TFB5 is a small subunit of TFIIH, the general transcription and DNA repair factor. The site considered here lay mostly across its beta strands, where hydrophobic side chains sat among polar and acidic ones, and extended onto an adjoining loop.

Target sequence: MVNVLKGVLVECDPAMKQFLLYLDETSALGKKFIIQDLDDTHVFILAEVVQILQERVGELMDQNSFPITQK

Starting design, a helical minibinder of 76 residues: SALAEIIRQMLGAYFDLAARESSYEEKLRLIRRITEAIEMYIRMASPHARIILRRIRREAMREARRLERKVAAENQ

Computed backbone of the complex, before any changes:
């Protein structure tokens, strides 16, 4: 079991960053997903939650997308 | 170790992003933050994981030094 757990580096504006921190702190997605908080515009997160975050963010801010997606 | 694998992935993701970023200063800022995070994990890691994490840190520091030279050249 070599690459089961995967992360992706997300680049986003500071407002989105604070929203992601809120979701992580409150476990709003049912689990912690932030692996490493890097700076105001970068965070390393679990790849498995990217789709969930895109859907939830899309409901709140239709124009948002994550700049980096890992496959 | 699972921690070391995730941190290796984080450094790999940095290089993917860095290939698209033209600003040496932006890259340097980010790789320094990554290095700081690795140092934190080293302090808490088991002896085995620490060995692996030190190798990853060395790679991150090598990138930081490369970028420091690039930034210095831009400022001449």

From the binder's first helix, Ile6, Met10 and Leu17 together covered target Leu5, Leu9, Ile35, Gln36 and Phe44, while Gln9 hydrogen-bonded to the target backbone. From the second, Leu30, Ile34, Ala37 and Tyr41 lay along target His42, Leu38, Gln36 and Ile35.

Each variant was made from, and compared with, the best design up to that point, called the working design. All structures and binding effects described here came from computation rather than measurement.

## Position 33

Replacing arginine 33 with valine, in the binder's second helix, gave a poorer predicted binder. Arg33 had only grazed target Leu38, yet the valine variant could not be placed reliably on the target. So faint a contact did not explain the loss, and arginine stayed.

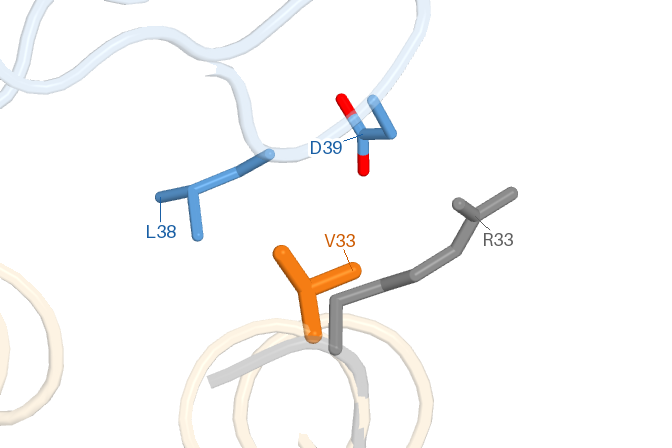
Arginine 33 to valine, overlaid on the earlier pose, with the old side chain in gray, the new in orange, and target Leu38 and Asp39 in blue. Here and below, any dashes link polar atoms that lie close in one sampled model; the description keeps to bonds found in a majority of the models.

## Position 41

Computed binding went down when tyrosine 41 was changed to phenylalanine. From the second helix, Tyr41 had rested against target Gln36 and hydrogen-bonded both to it and to the backbone of Ile35. The variant had no dependable bound arrangement. Since phenylalanine kept the ring, the missing hydroxyl was the likely cause.

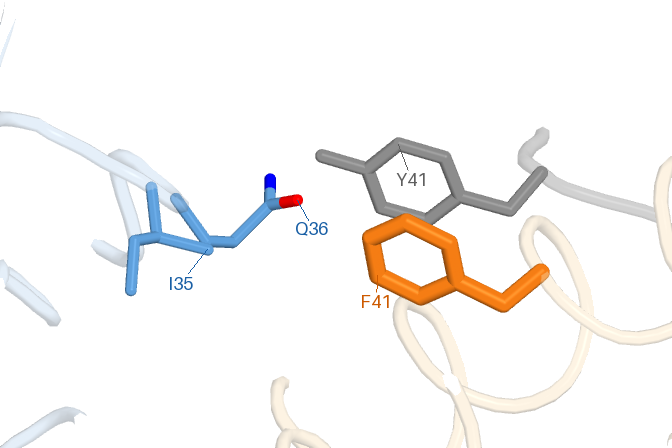
Tyrosine 41 to phenylalanine, beside target Ile35 and Gln36.

## Position 34

With isoleucine 34 changed to tryptophan, the modelled interface deteriorated. Ile34 had made an aliphatic contact from the second helix to target Leu38, and the variant's placement was uncertain. A broad, rigid indole ring may have fitted badly in a space suited to a compact side chain.

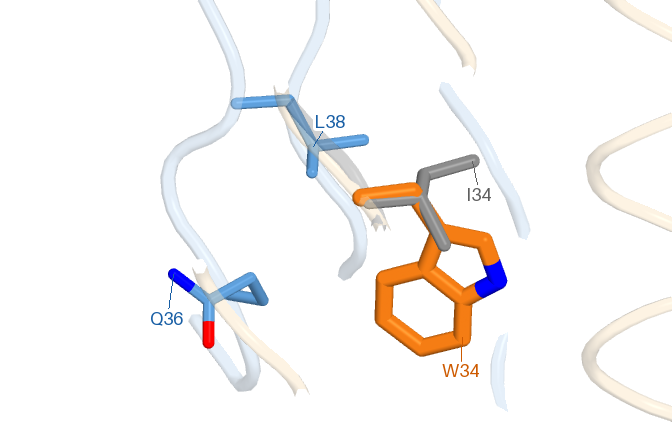
Isoleucine 34 to tryptophan, overlaid on the earlier pose, with target Gln36 and Leu38.

## Position 17

Changing leucine 17 to tryptophan, in the first helix, produced a far better predicted binder. Leucine had touched only target Leu9. Tryptophan kept that contact, reached His42 and formed a hydrogen bond to Glu11. Indole offers both a wide nonpolar face and an NH donor, a combination that probably suited this partly hydrophobic, partly polar patch. The variant became the working design.

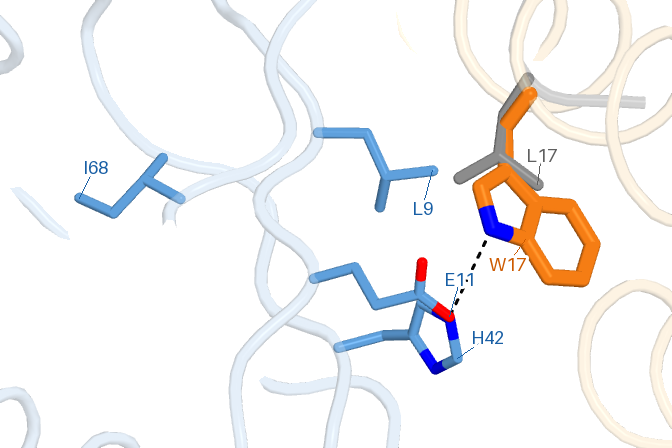
Leucine 17 to tryptophan, among target Leu9, Glu11, His42 and Ile68.

## Positions 2 and 33

Alanine 2 to isoleucine, combined with arginine 33 to phenylalanine, sent computed binding sharply down. Ala2, in a loop, had no lasting target contact. In the working design, however, Arg33 now lay against target Leu38 and hydrogen-bonded to its backbone, a bond that a phenyl ring cannot supply. No convincing complex emerged, and the loss of arginine was the likelier cause, although the replacements were not tested separately.

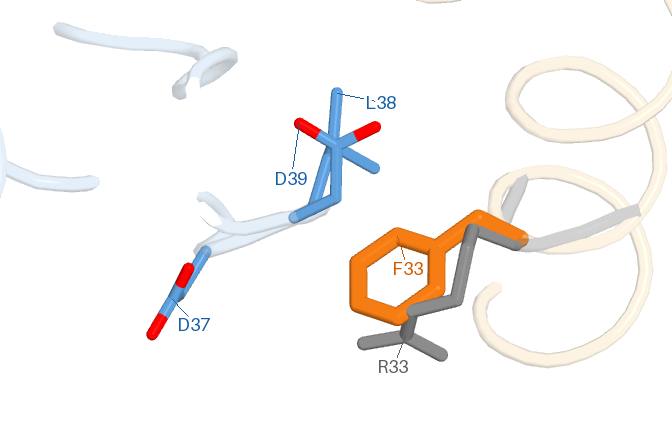
Arginine 33 to phenylalanine, overlaid on the earlier pose, with target Asp37, Leu38 and Asp39.

## Positions 30 and 34

The modelled interface deteriorated greatly with leucine 30 to valine and isoleucine 34 to tyrosine. The original residues, a turn apart on the second helix, had both met target Leu38, and Leu30 had also reached His42. The variant's position on the target was unresolved. Valine may have been too short, tyrosine too bulky, or both.

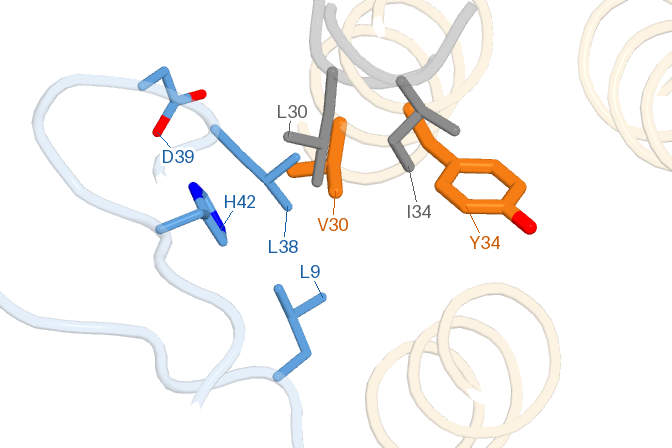
Leucine 30 to valine and isoleucine 34 to tyrosine, with target Leu9, Leu38, Asp39 and His42.

## Positions 33 and 56

A variant carrying arginine 33 to lysine and isoleucine 56 to alanine was a poorer predicted binder. Lys33 still touched target Leu38 but lacked the backbone hydrogen bond, and binder Ile6 lost contact with target Lys6 and Phe44. Position 56, in the third helix, had no steady contact in either form. Positive charge alone may have been insufficient at position 33, though Ala56 could also have affected the binder's fold.

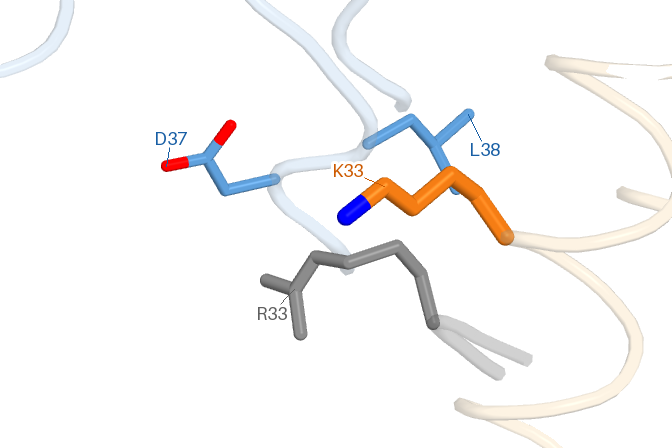
Arginine 33 to lysine, near target Asp37 and Leu38.

## Positions 30 and 34 again

When leucine 30 became tyrosine and isoleucine 34 became methionine, computed binding fell steeply. Their contacts around target Leu38 and His42 gave way to a complex that could not be modelled with confidence. Neither replacement could be blamed alone, but the result again suggested that this patch was sensitive to side-chain shape. Leu30 and Ile34 were retained.

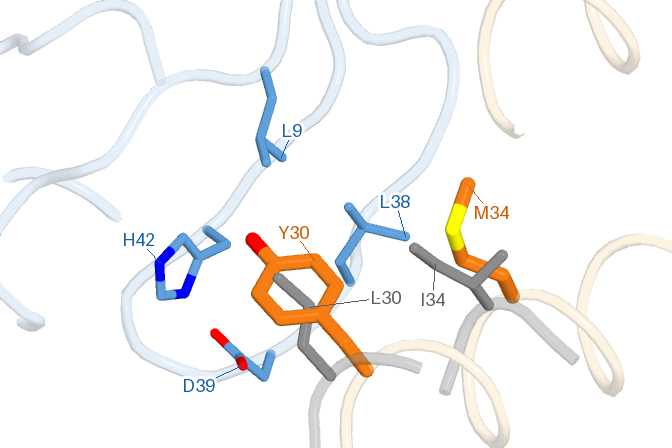
Leucine 30 to tyrosine and isoleucine 34 to methionine, with target Leu9, Leu38, Asp39 and His42.

## Positions 5 and 26

Glutamate 5 to serine, together with glutamate 26 to arginine, improved the modelled interface. Neither glutamate had made a steady target contact, nor did Ser5 in the first helix. Arg26, in the second, formed a salt bridge with target Glu11. Binder Trp17 also gained packing against Glu11, and Arg33 against target Asp39.

Exchanging a negative charge for a positive one near an acidic target residue offered a plausible explanation, although the contribution of Arg26 was not isolated. Both replacements entered the working design.

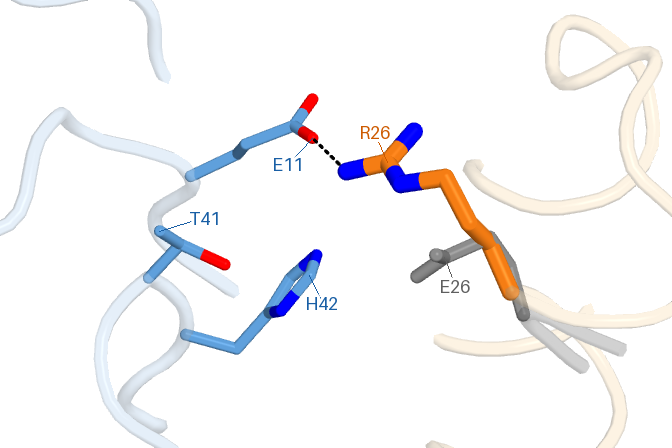
Glutamate 26 to arginine, with target Glu11, Thr41 and His42.

## Position 14

Replacing tyrosine 14 with isoleucine made a far poorer predicted binder. This first-helix tyrosine had merely brushed target Leu9, yet the variant found no reliable placement. The contact was too slight to account for the result; the ring may have supported neighbouring interface residues or the packing between helices.

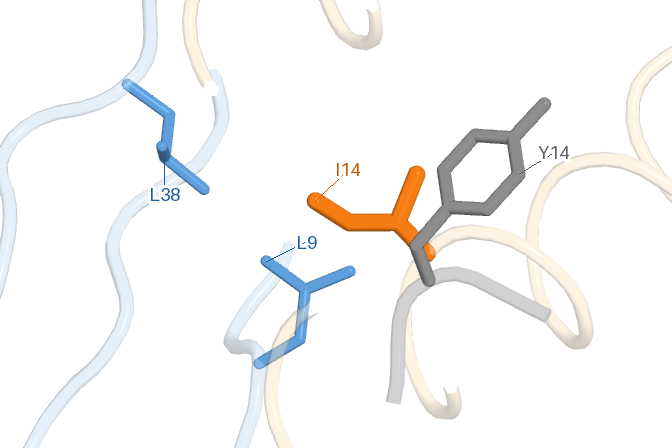
Tyrosine 14 to isoleucine, near target Leu9 and Leu38.

## Position 13

Computed binding dropped a long way with alanine 13 changed to leucine. The alanine's methyl group, on the first helix, had lightly touched target Leu9 and Phe44, and with leucine the bound arrangement became uncertain. Although those neighbours were hydrophobic, there was probably too little room for a larger side chain.

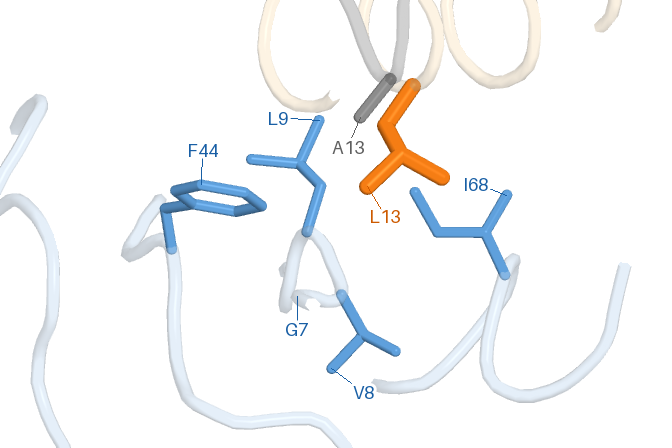
Alanine 13 to leucine, with target Gly7, Val8, Leu9, Phe44 and Ile68.

## Position 14 again

Tyrosine 14 to phenylalanine left computed binding about level. Phe14 skimmed target Leu9 just as tyrosine had. Set beside the isoleucine variant, this suggested that the aromatic ring mattered here while the hydroxyl was dispensable, in contrast to position 41. The working design kept Tyr14.

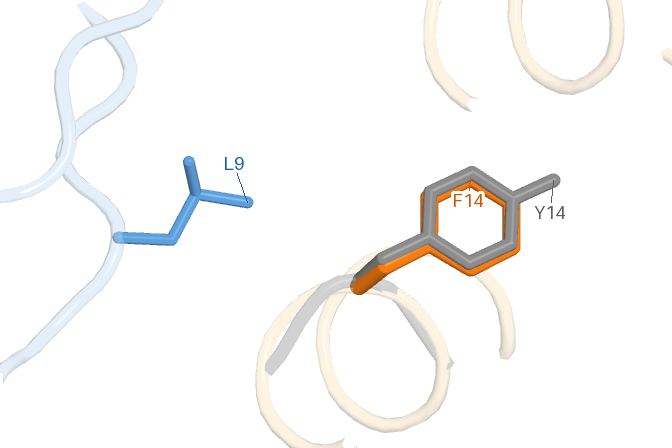
Tyrosine 14 to phenylalanine, beside target Leu9.

## Position 12

Changing glycine 12 to aspartate made no appreciable difference to the modelled interface. Neither residue engaged the target consistently from this first-helix position, so the added charge presumably lay clear of the site. The replacement was not carried forward.

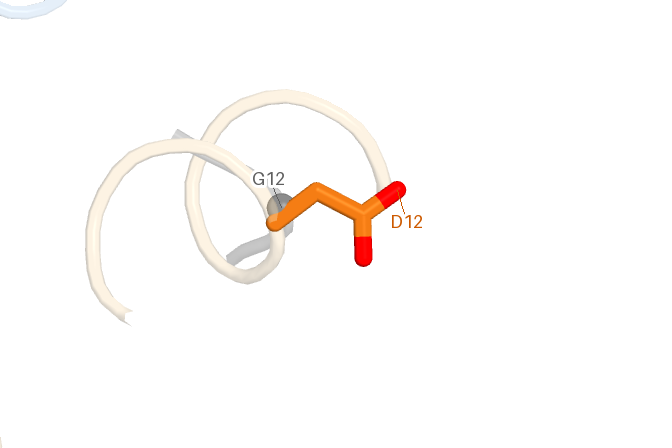
Glycine 12 to aspartate, with no target residue near enough to be drawn.

## Position 7

With isoleucine 7 shortened to alanine, computed binding went up. Neither side chain had a steady target contact, but neighbours on the first helix changed theirs: Gln9 gained contact with target Phe44, while Ile6 lost contact with target Lys6 and Phe44. The helix may have settled differently, but the same Ile6 contacts had disappeared in the poorer Lys33 and Ala56 variant, so the cause remained unclear. Ala7 joined the working design.

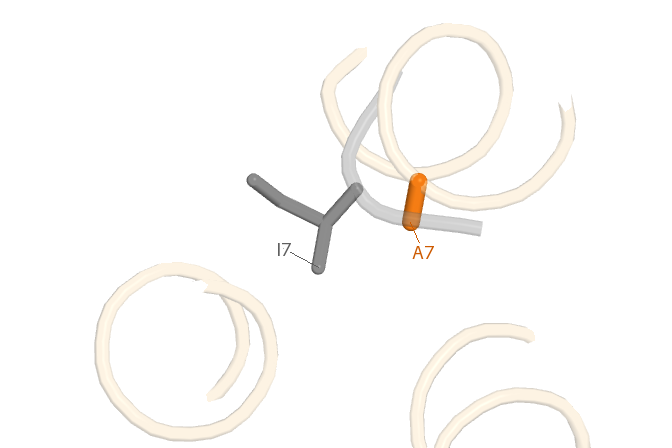
Isoleucine 7 to alanine, with no target residue within drawing range.

## Position 34 again

Isoleucine 34 to tyrosine, this time alone, caused the modelled interface to deteriorate severely. Tyr34 still lay against target Leu38, but binder Trp17 lost its contact with target His42. The larger ring may have disturbed the fit nearby, in keeping with the earlier variants that put aromatic residues here. Ile34 stayed.

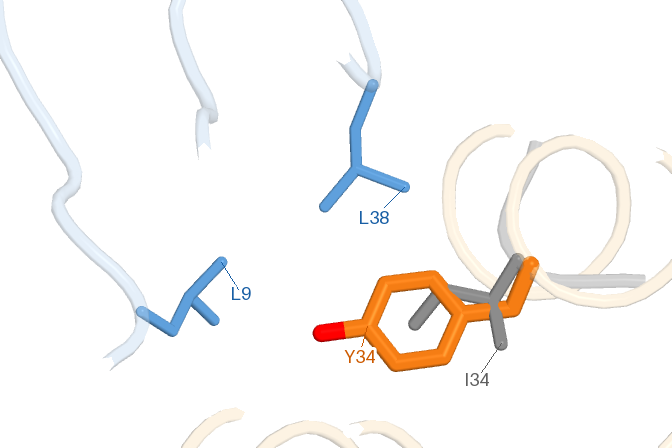
Isoleucine 34 to tyrosine, with target Leu9 and Leu38.

## Position 9

The glutamine 9 to isoleucine variant was a much poorer predicted binder. From the first helix, Gln9 had hydrogen-bonded to the backbone of target Leu5 and Gly7 and rested on Phe44. Isoleucine's side chain cannot form such bonds, and no trustworthy placement was found. The amide had probably helped to hold the helix in register with the target.

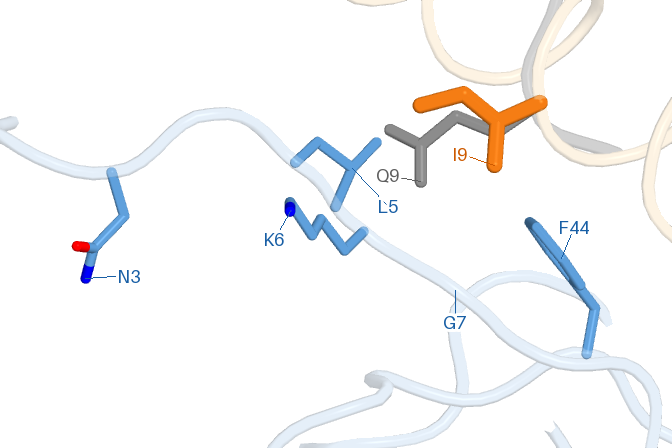
Glutamine 9 to isoleucine, with target Asn3, Leu5, Lys6, Gly7 and Phe44.

## Positions 23 and 36

Serine 23 to aspartate and glutamate 36 to aspartate together gave a comparable predicted binder. Position 23 lay in a loop and position 36 in the second helix, and neither held a steady target contact before or after. The working design was left as it stood.

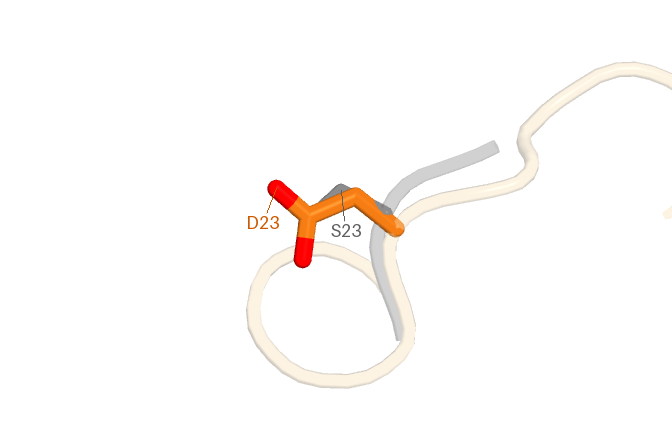
Serine 23 to aspartate, with no target residue close enough to appear.

## The resulting design

The best design overall carried glutamate 5 to serine, isoleucine 7 to alanine, leucine 17 to tryptophan and glutamate 26 to arginine. It was a far better predicted binder than the starting design, and its interface was modelled with confidence.

Its sequence: SALASIARQMLGAYFDWAARESSYERKLRLIRRITEAIEMYIRMASPHARIILRRIRREAMREARRLERKVAAENQ

In this complex, binder Trp17 retained its contacts with target Leu9, Glu11 and His42. The Arg26 salt bridge was no longer among the steady contacts, however, and binder Glu21 sat close to target Glu11, a possible source of repulsion.

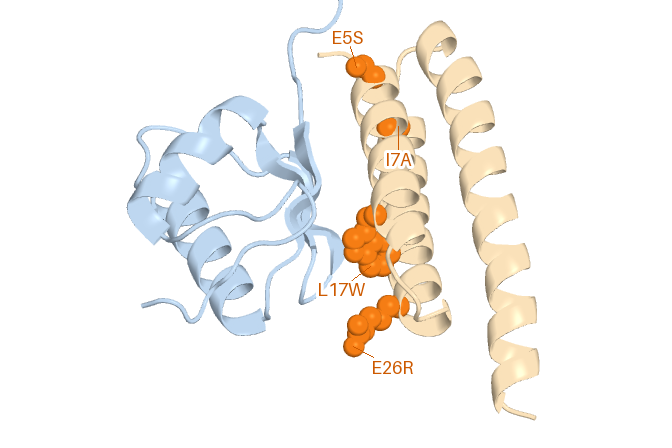
The whole final complex, with the target in pale blue, the binder in pale orange, and side chains that differ from the start as orange spheres.

## What the target asked of a binder

The predictions favored side chains that combined packing with hydrogen bonding: tryptophan at binder position 17 for the target's Leu9, Glu11 and His42, glutamine at 9 for the backbone of Leu5 and Gly7, and arginine at 33 for Leu38 and its backbone. Tyrosine was preferred at 41, where it bonded to target Gln36. Around these, aliphatic Leu30 and Ile34 covered target Leu38, while binder Ile6, Met10 and Ala37 supplied further packing but were never varied.

The models also preferred a small residue at 13, an aromatic ring at 14 and alanine over isoleucine at 7, along with the pairing of Ser5 and Arg26 in place of two glutamates. Aspartate was tolerated at 12, 23 and 36, outside the contact surface. The predictions argued against aromatic bulk at 34, a larger side chain at 13, loss of the ring at 14, and removal of the hydrogen-bonding groups at 9, 33 and 41.